Designing a minibinder against an FCP1 homology domain

A surface that mixes greasy and charged groups poses a chemical problem: a binder has to cover exposed hydrocarbon without stranding the neighboring polar groups away from water. The site considered here, on an FCP1 homology domain-containing protein from an Opitutae bacterium, is such a surface. It consists of a helix bearing methionines among polar residues, followed by a loop rich in acidic side chains.

Target sequence: MGKLVTFDFDDTLTLPIKDAEGFWVSGGSVPNEKTIATMKEISARGHEIAIVTSRICTEGSKSRINMFVMEHELPVERDTMFTNKEWKADVLEEMGSVLHFDDDKEELERIEAKGISVVEVPHPPGPRR

Starting minibinder, 86 residues: MTGKEFIKKFDKKAKELGIDEEELAKKSGIKDMDELLEAIKNAKDEEELLIAYIVFKVFNFIRGVSLKEAKKAFKLMKEKYKEIEQ

The predicted pose of the binder on its target:
């Protein structure tokens, strides 16, 4: 009987693209292979995986995430949960998440305050051009 | 073939051919997911499969498709590609 483990999408399952000088390239991202591998290991242990994002729920964002799930063969069966720019903590509590992966320290602080375990996913710091 | 390899191959081909994906999807006459699944099953070569793949992408982007429906169609496309290669 598995538990529910949740992941943010942007800067958690993805990473920003950097140019040769180390600046983020606007409008692009690459898969975060380390986080994806961790997700697959957790799923292989019998836990359910869901994606929870603060993105506004648009058809473009749904399509982007669905295609990403299929492209990288992520073990996700639920539709992505969109909080539409609201904090995730209440939604994660309602969903019954026991562990959440996110890069946003303010999100993680609020989520941890609900008694949900958290993992901070580091993303590369860097100036934008 | 992995999901990544499938998407890369067919996206590259659509780009090389300069396909207007929304126009091609409209011209296909495929109106819903049930017709799309039938088109995938009936595809006889990579070109017919490319058309089905493009319609699939357009449905996801414009209409919103549940992850379950998207996975079902995508699995069938990968299976059909393997069949065509043989």
């Amino acid at each position: 009987m598995g538990k529910l483990v949740t992941f943010d999408f942007d800067d958690t399952l993805t990473l920003p693209i950097k140019d040769a000088e180390g600046f983020w390239v606007s409008g692009g991202s690459v898969p975060n292979e380390k986080t994806i591998a961790t997700m697959k290991e957790i799923s292989a242990r019998g836990h359910e995986i869901a994606i929870v994002t603060s993105r506004i729920c648009t058809e473009g964002s749904k399509s982007r995430i669905n295609m990403f799930v299929m492209e990288h063969e992520l073990p996700v069966e639920r539709d992505t949960m969109f909080t539409n720019k609201e904090w995730k903590a209440d939604v994660l509590e309602e969903m019954g998440s026991v562990l959440h992966f996110d890069d946003d320290k303010e999100e993680l602080e609020r989520i941890e305050a609900k008694g949900i375990s958290v993992v901070e996913v580091p993303h590369p710091p860097g100036p934008r051009r | 073939m992995t999901g990544k390899e499938f998407i890369k191959k067919f996206d590259k081909k659509a780009k090389e051919l300069g396909i207007d994906e929304e126009e091609l999807a409209k011209k296909s006459g495929i109106k819903d997911m049930d017709e799309l699944l039938e088109a995938i099953k009936n595809a006889k070569d990579e070109e017919e499969l490319l058309i089905a793949y493009i319609v699939f992408k357009v449905f996801n982007f414009i209409r919103g498709v549940s992850l379950k429906e998207a996975k079902k169609a995508f699995k069938l496309m990968k299976e059909k590609y393997k069949e065509i290669e043989q």

Every structure and outcome here comes from computer prediction, and none from a laboratory measurement.

The site runs from target E59 to D79, with the loop beginning at E73. The binder meets it mainly with helices 1, 4 and 5. Each design is made from, and compared with, the parent sequence, meaning the best one so far. Target residues are always labeled as such; all others belong to the binder.

Design 1. K57E, in helix 4, is computed to be unfavorable. K57 packs against target M67, whereas the glutamate finds no lasting contact. Lysine has a long hydrocarbon stem beneath its charge, and that stem probably makes a better neighbor for methionine than a shorter chain ending in a carboxylate. The parent sequence is unchanged.

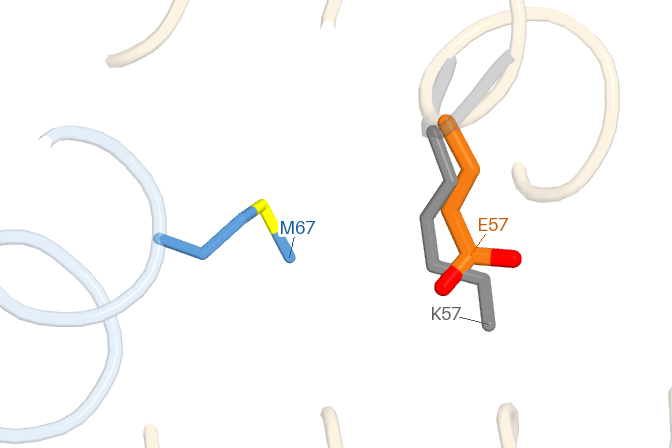
K57E beside target M67, with the old side chain in gray, the new one in orange and the target in blue. The close-ups each come from a single predicted structure, whose polar contacts are dashed; the description keeps to bonds found in a majority of the models.

Design 2. K71E, in helix 5, is also computed to be unfavorable. The lysine forms a salt bridge with target E77 and a hydrogen bond to the backbone of target V76. Glutamate loses both and only grazes target V69, M70, L74 and V76. The likely cost is replacing a positive hydrogen-bond donor with a negative group beside an acidic loop. K71 stays.

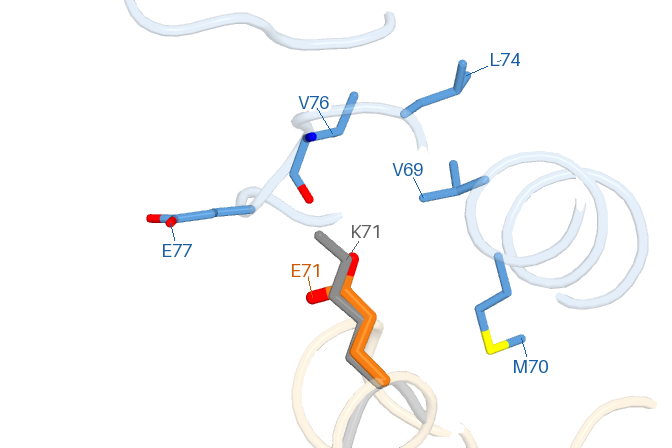
K71E with target V69, M70, L74, V76 and E77.

Design 3. In helix 1, I7M is computed to be favorable. Isoleucine packs against target M67 and E71; methionine keeps those contacts and adds target M70. Its longer, unbranched side chain seems better able to settle across the target's methionines. M7 enters the parent sequence.

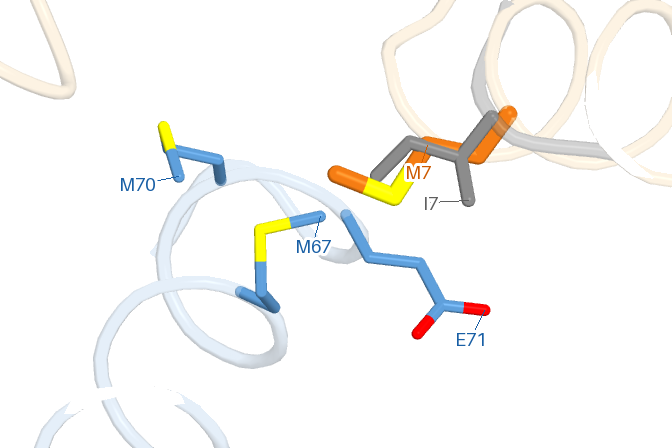
I7M with target M67, M70 and E71.

Design 4. T2A, in the loop just before helix 1, is computed to be unfavorable. Threonine and alanine both lie at the very edge of target E73, so the contacts do not explain the result. Threonine often caps the start of a helix, and losing such a cap is one possibility. T2 is retained.

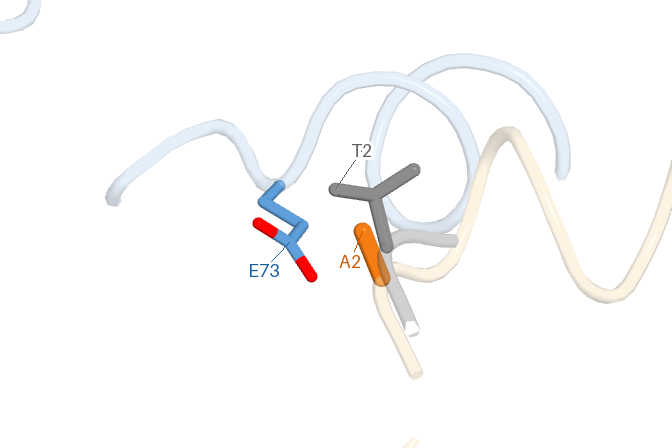
T2A near target E73.

Design 5. One position along, G3S is computed to be favorable. Glycine offers only a backbone hydrogen bond to target E73. Serine preserves it, packs against target E71 and E73, and uses its hydroxyl to bond to target E73 and the backbone of target M70. A small polar group appears to suit this spot, where the target helix ends and its backbone oxygens become available. S3 is carried forward.

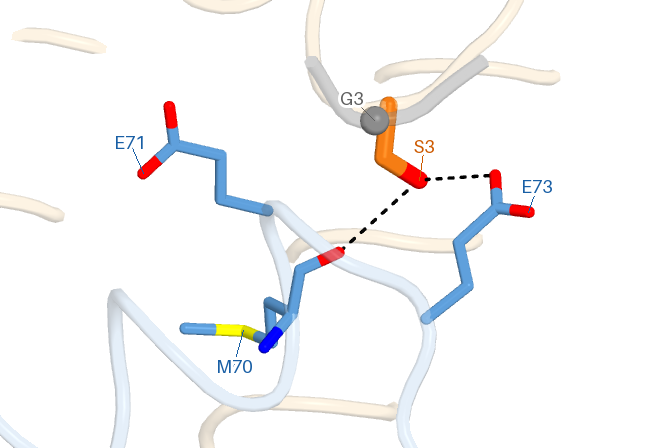
G3S with target M70, E71 and E73.

Design 6. The computed effect of N60Q, in helix 4, is neutral. Asparagine brushes target E59, S63 and N66. The longer glutamine also comes near target M67 and M70, but makes no firm contact, while F61 loses its packing against target S63. The amide is still only loosely engaged, and the mutation is not adopted.

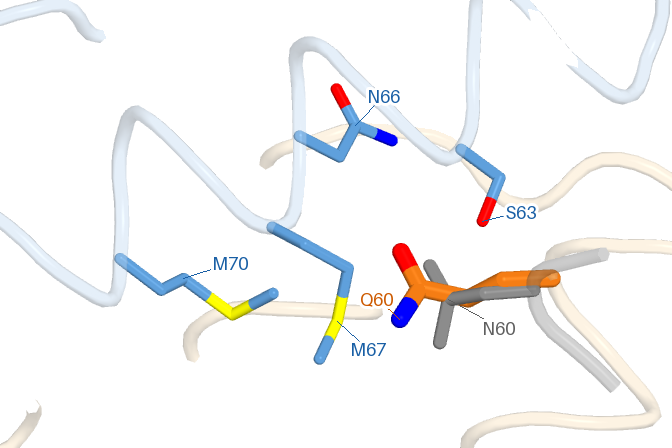
N60Q with target S63, N66, M67 and M70.

Design 7. Together, K4L/V65A/L67F/F74V are computed to be strongly unfavorable. In the parent sequence, K4 rests against target E71, the backbone of loop residue V65 bonds to target N66, and F74 lies on target M70. L67, in helix 5, packs against target N66, V69, V76, E77 and D79, and its backbone bonds to target D79. The mutant cannot be placed reliably on the target, so its contacts are unknown. A bulkier residue at 67 or a smaller one at 74 could spoil the fit, but no single mutation can be blamed. All four are dropped.

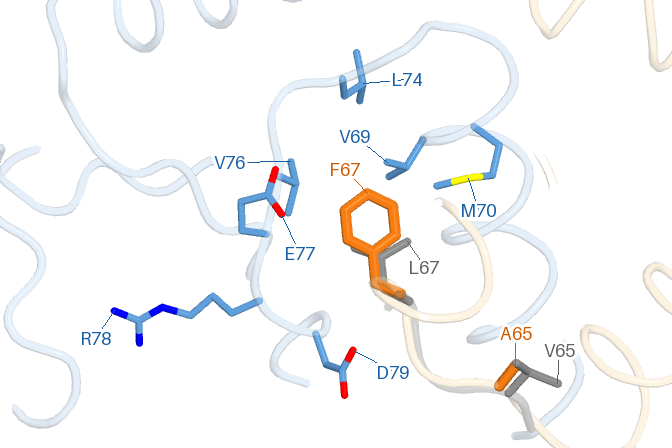
L67F and V65A with target V69, M70, L74 and V76 through D79.

Design 8. M7L is computed to be unfavorable. Methionine spans target M67, M70 and E71, but leucine holds only target E71. Elsewhere, the salt bridge between K78 and target E73 disappears. Leucine and isoleucine are both hydrophobic and both fare worse than methionine, which suggests that reach and flexibility matter here. M7 remains.

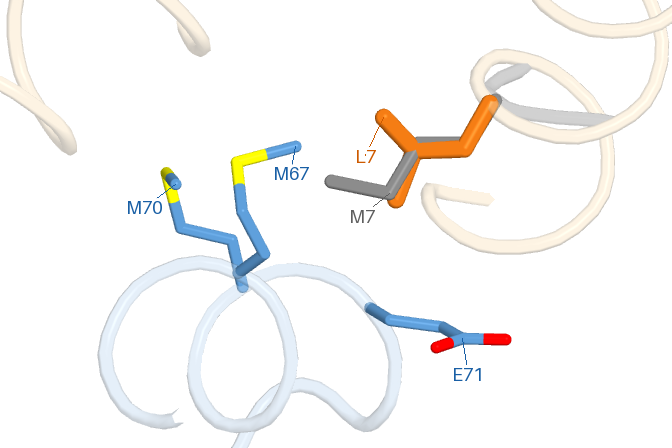
M7L with target M67, M70 and E71.

Design 9. K80R, in helix 5, makes no appreciable computed difference. Neither side chain has a persistent contact with the target, and the exchange preserves the positive charge, so there is little for the interface to respond to. The parent sequence stands.

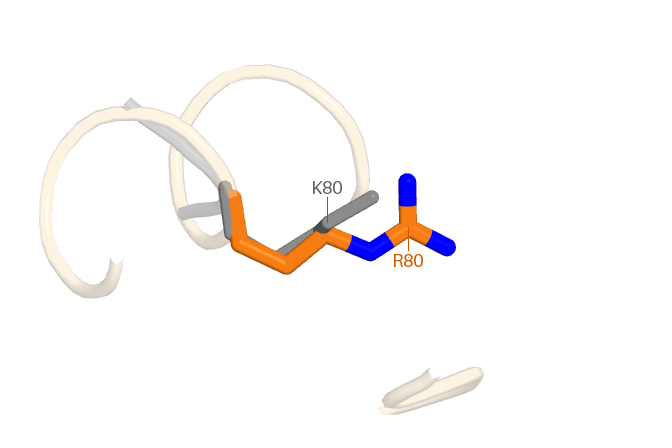
K80R, with no target residue close enough to be drawn.

Design 10. The combination L17K/N60Q/I62N/K80R is computed to be favorable. Q60 now packs against target S63, which N60 only brushed, and F61 gives up its own contact there. Position 62, in helix 4, stays marginally close to target E59, while positions 17 (helix 1) and 80 remain out of contact. These small shifts do not readily explain the gain. N60Q and K80R were each neutral alone, so the two hydrophobic-to-polar mutations may contribute, or the set may act jointly. All four join the parent sequence.

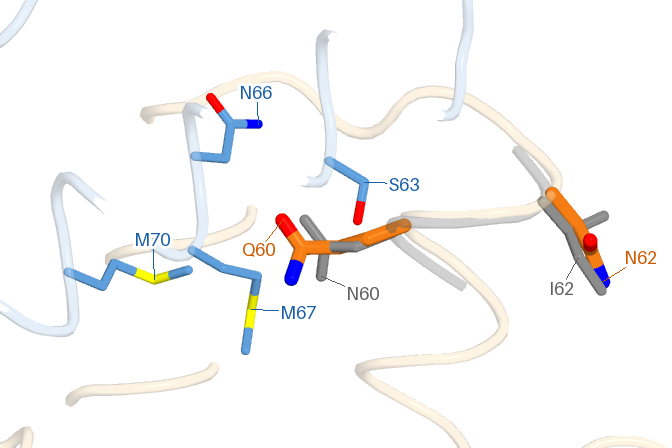
N60Q and I62N with target S63, N66, M67 and M70.

Design 11. L67R is computed to be neutral. Leucine packs against target N66, V69, V76 and E77. Arginine packs against target V69, E77, R78 and D79, and adds hydrogen bonds to target N66, T80 and the backbone of target R78. The main-chain bond to target D79 survives, and K71 gains packing on target E77 and a bond to the backbone of target L74. New hydrogen bonds need not bring a net gain: here they may just offset the cost of shedding water and the lost packing on target V76. L67 is kept.

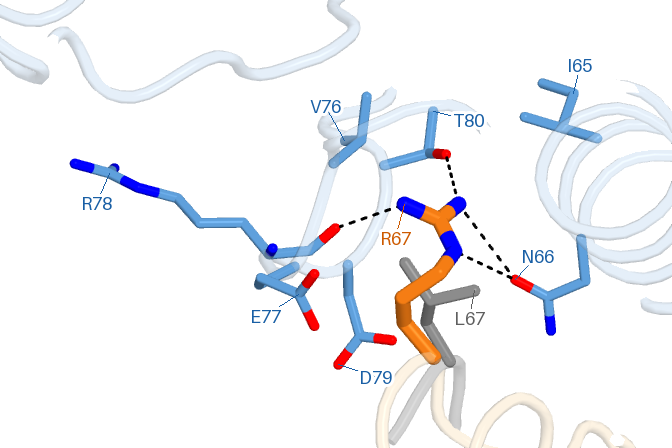
L67R with target I65, N66 and V76 through T80.

Design 12. For F61H/L67M/A70M/K71V, the computed effect is strongly unfavorable. Histidine at 61 loses the phenylalanine's packing on target G60. Methionine at 67 still covers target V69, V76 and E77, trading target N66 for R78, and methionine at 70 adds target N66 to the alanine's contact with target M70. Valine at 71 forfeits the salt bridge to target E77 and the bond to target V76. Farther away, S3 loses its packing on target E71, and M7 leaves both target methionines. Removing K71 plausibly contributes, given design 2, but the effects cannot be separated. The set is discarded.

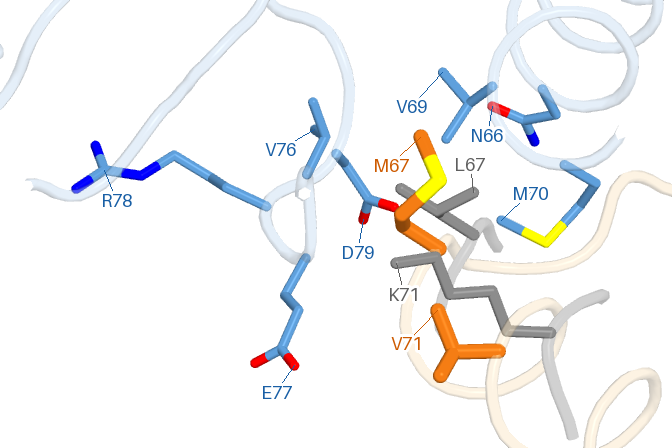
L67M and K71V with target N66, V69, M70 and V76 through D79.

Design 13. S3M is computed to be strongly unfavorable. Methionine packs against target M70 and E73 and keeps the main-chain bond to target E73, but the hydroxyl's hydrogen bonds and the packing on target E71 are gone. M7 also loses target M70, although F61 regains target S63. Glycine lacks the hydroxyl too, and the added bulk of methionine may compound that loss by crowding helix 1. The parent sequence keeps S3.

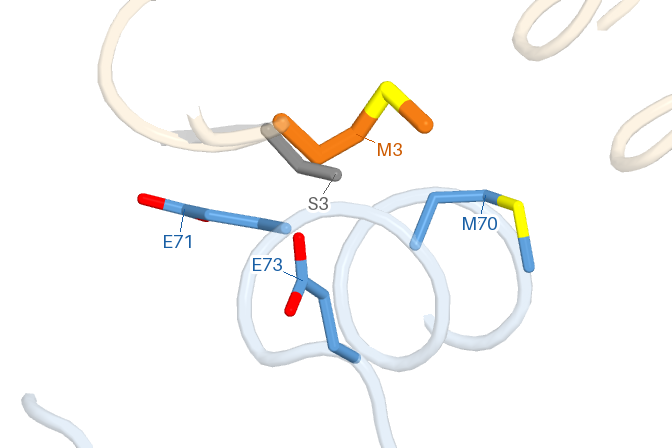
S3M with target M70, E71 and E73.

Design 14. L67N, too, is computed to be strongly unfavorable. Asparagine bonds to the backbone of target V76 and E77 and retains the main-chain bond to target D79, while K71 gains a bond to the backbone of target L74. All of leucine's packing is lost, however. Since arginine is tolerated, polarity alone is unlikely to be the problem. Leucine and arginine both have enough hydrocarbon to cover target V69, which the short amide apparently lacks. L67 stays.

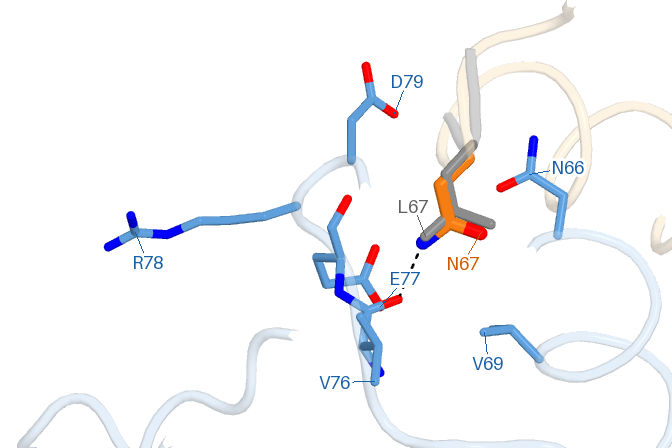
L67N with target N66, V69 and V76 through D79.

Design 15. With K57A, the computed effect is unfavorable. Alanine fails to reach target M67, where lysine packs, and M7 loses its contact with target M70. Because alanine is uncharged, repulsion cannot be the whole explanation for position 57. What it shares with the glutamate of design 1 is the missing contact with target M67, which points to the value of the lysine stem. K57 is retained.

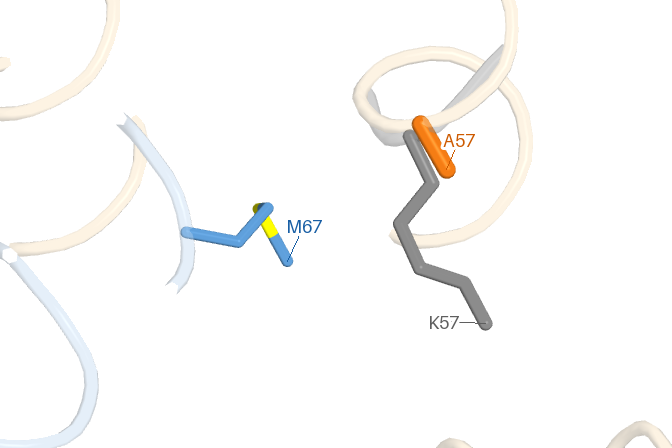
K57A beside target M67.

Design 16. Q60R/V65A/L67I/K71E is computed to be strongly unfavorable. The original residues pack against target S63 (Q60), bond to target N66 (V65), and hold the target loop (L67 and K71). No dependable bound arrangement emerges for the mutant, so new contacts cannot be described. K71E was already unfavorable alone, but the share of each mutation in this larger loss is unknown. None is carried forward.

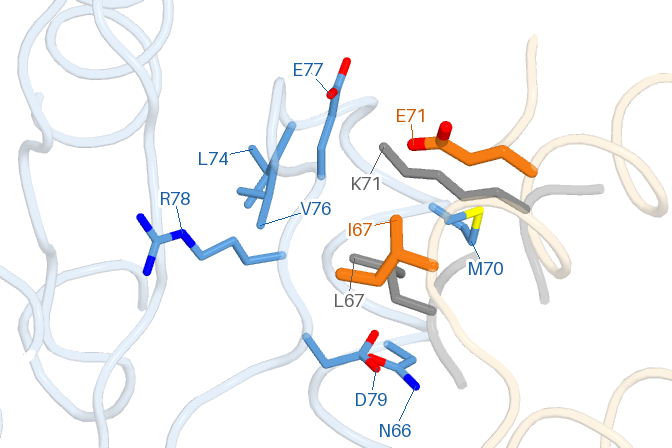
L67I and K71E with target N66, M70, L74 and V76 through D79.

Design 17. The reversion Q60N is computed to be neutral. Glutamine's packing on target S63 gives way to glancing contacts with target E59, S63 and N66, and F61 takes up target S63 again. As in design 6, the two amides appear interchangeable, so N60Q is unlikely to account for the gain in design 10. Q60 remains.

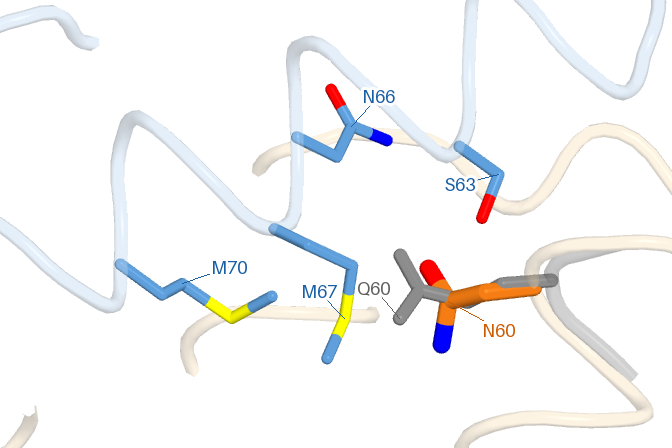
Q60N with target S63, N66, M67 and M70.

Design 18. At the same position, Q60K is computed to be strongly unfavorable. Glutamine packs against target S63, while lysine has no stable target contact. That loss does not explain so large an effect, because asparagine does well without the same packing. A positive charge may be poorly accommodated where a neutral amide fits. The parent sequence is unchanged.

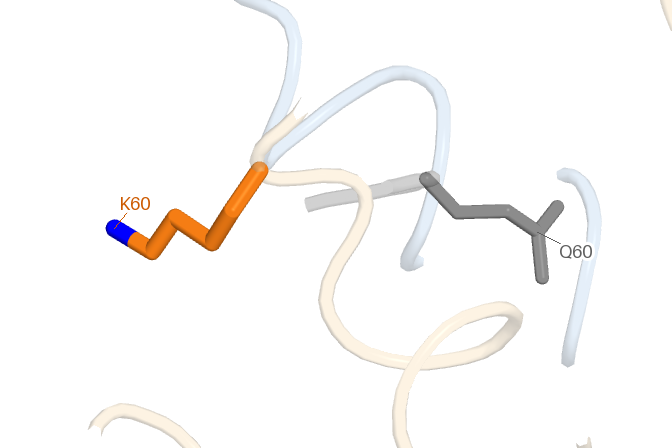
Q60K, with the old binder laid onto the new pose and no target residue close enough to be drawn.

The best sequence overall is design 10, which differs from the start by G3S/I7M/L17K/N60Q/I62N/K80R. It is computed to be far more favorable than the starting binder, and its interface is predicted with confidence.

Final sequence: MTSKEFMKKFDKKAKEKGIDEEELAKKSGIKDMDELLEAIKNAKDEEELLIAYIVFKVFQFNRGVSLKEAKKAFKLMKERYKEIEQ

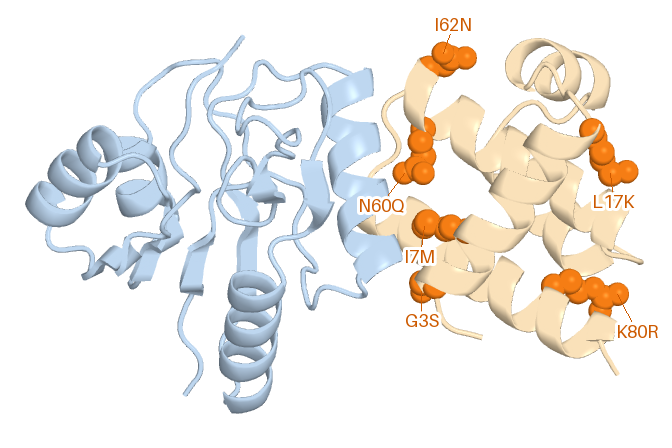
The final complex, with the target in pale blue, the binder in pale orange and the side chains that differ from the start as orange spheres.

On the target helix, the predictions favor covering target M67 and M70 with long, flexible side chains: methionine at 7 over either branched alternative, and lysine at 57 over alanine or glutamate. F56, A70 and F74 complete this patch, with K4, F61 and the backbone of V65 making contacts along the same helix, although none of these was mutated alone. Where the helix ends, the preference is for a small hydrogen-bonding serine at 3, with threonine before it.

Along the target loop, the predictions favor leucine or arginine at 67, either of which packs against target V69, and lysine at 71 to pair with target E77. Position 60 accepts either neutral amide. The mutations they discourage are methionine at 3, lysine at 60, glutamate at 57 or 71, and a short polar residue at 67, which trades packing for hydrogen bonds.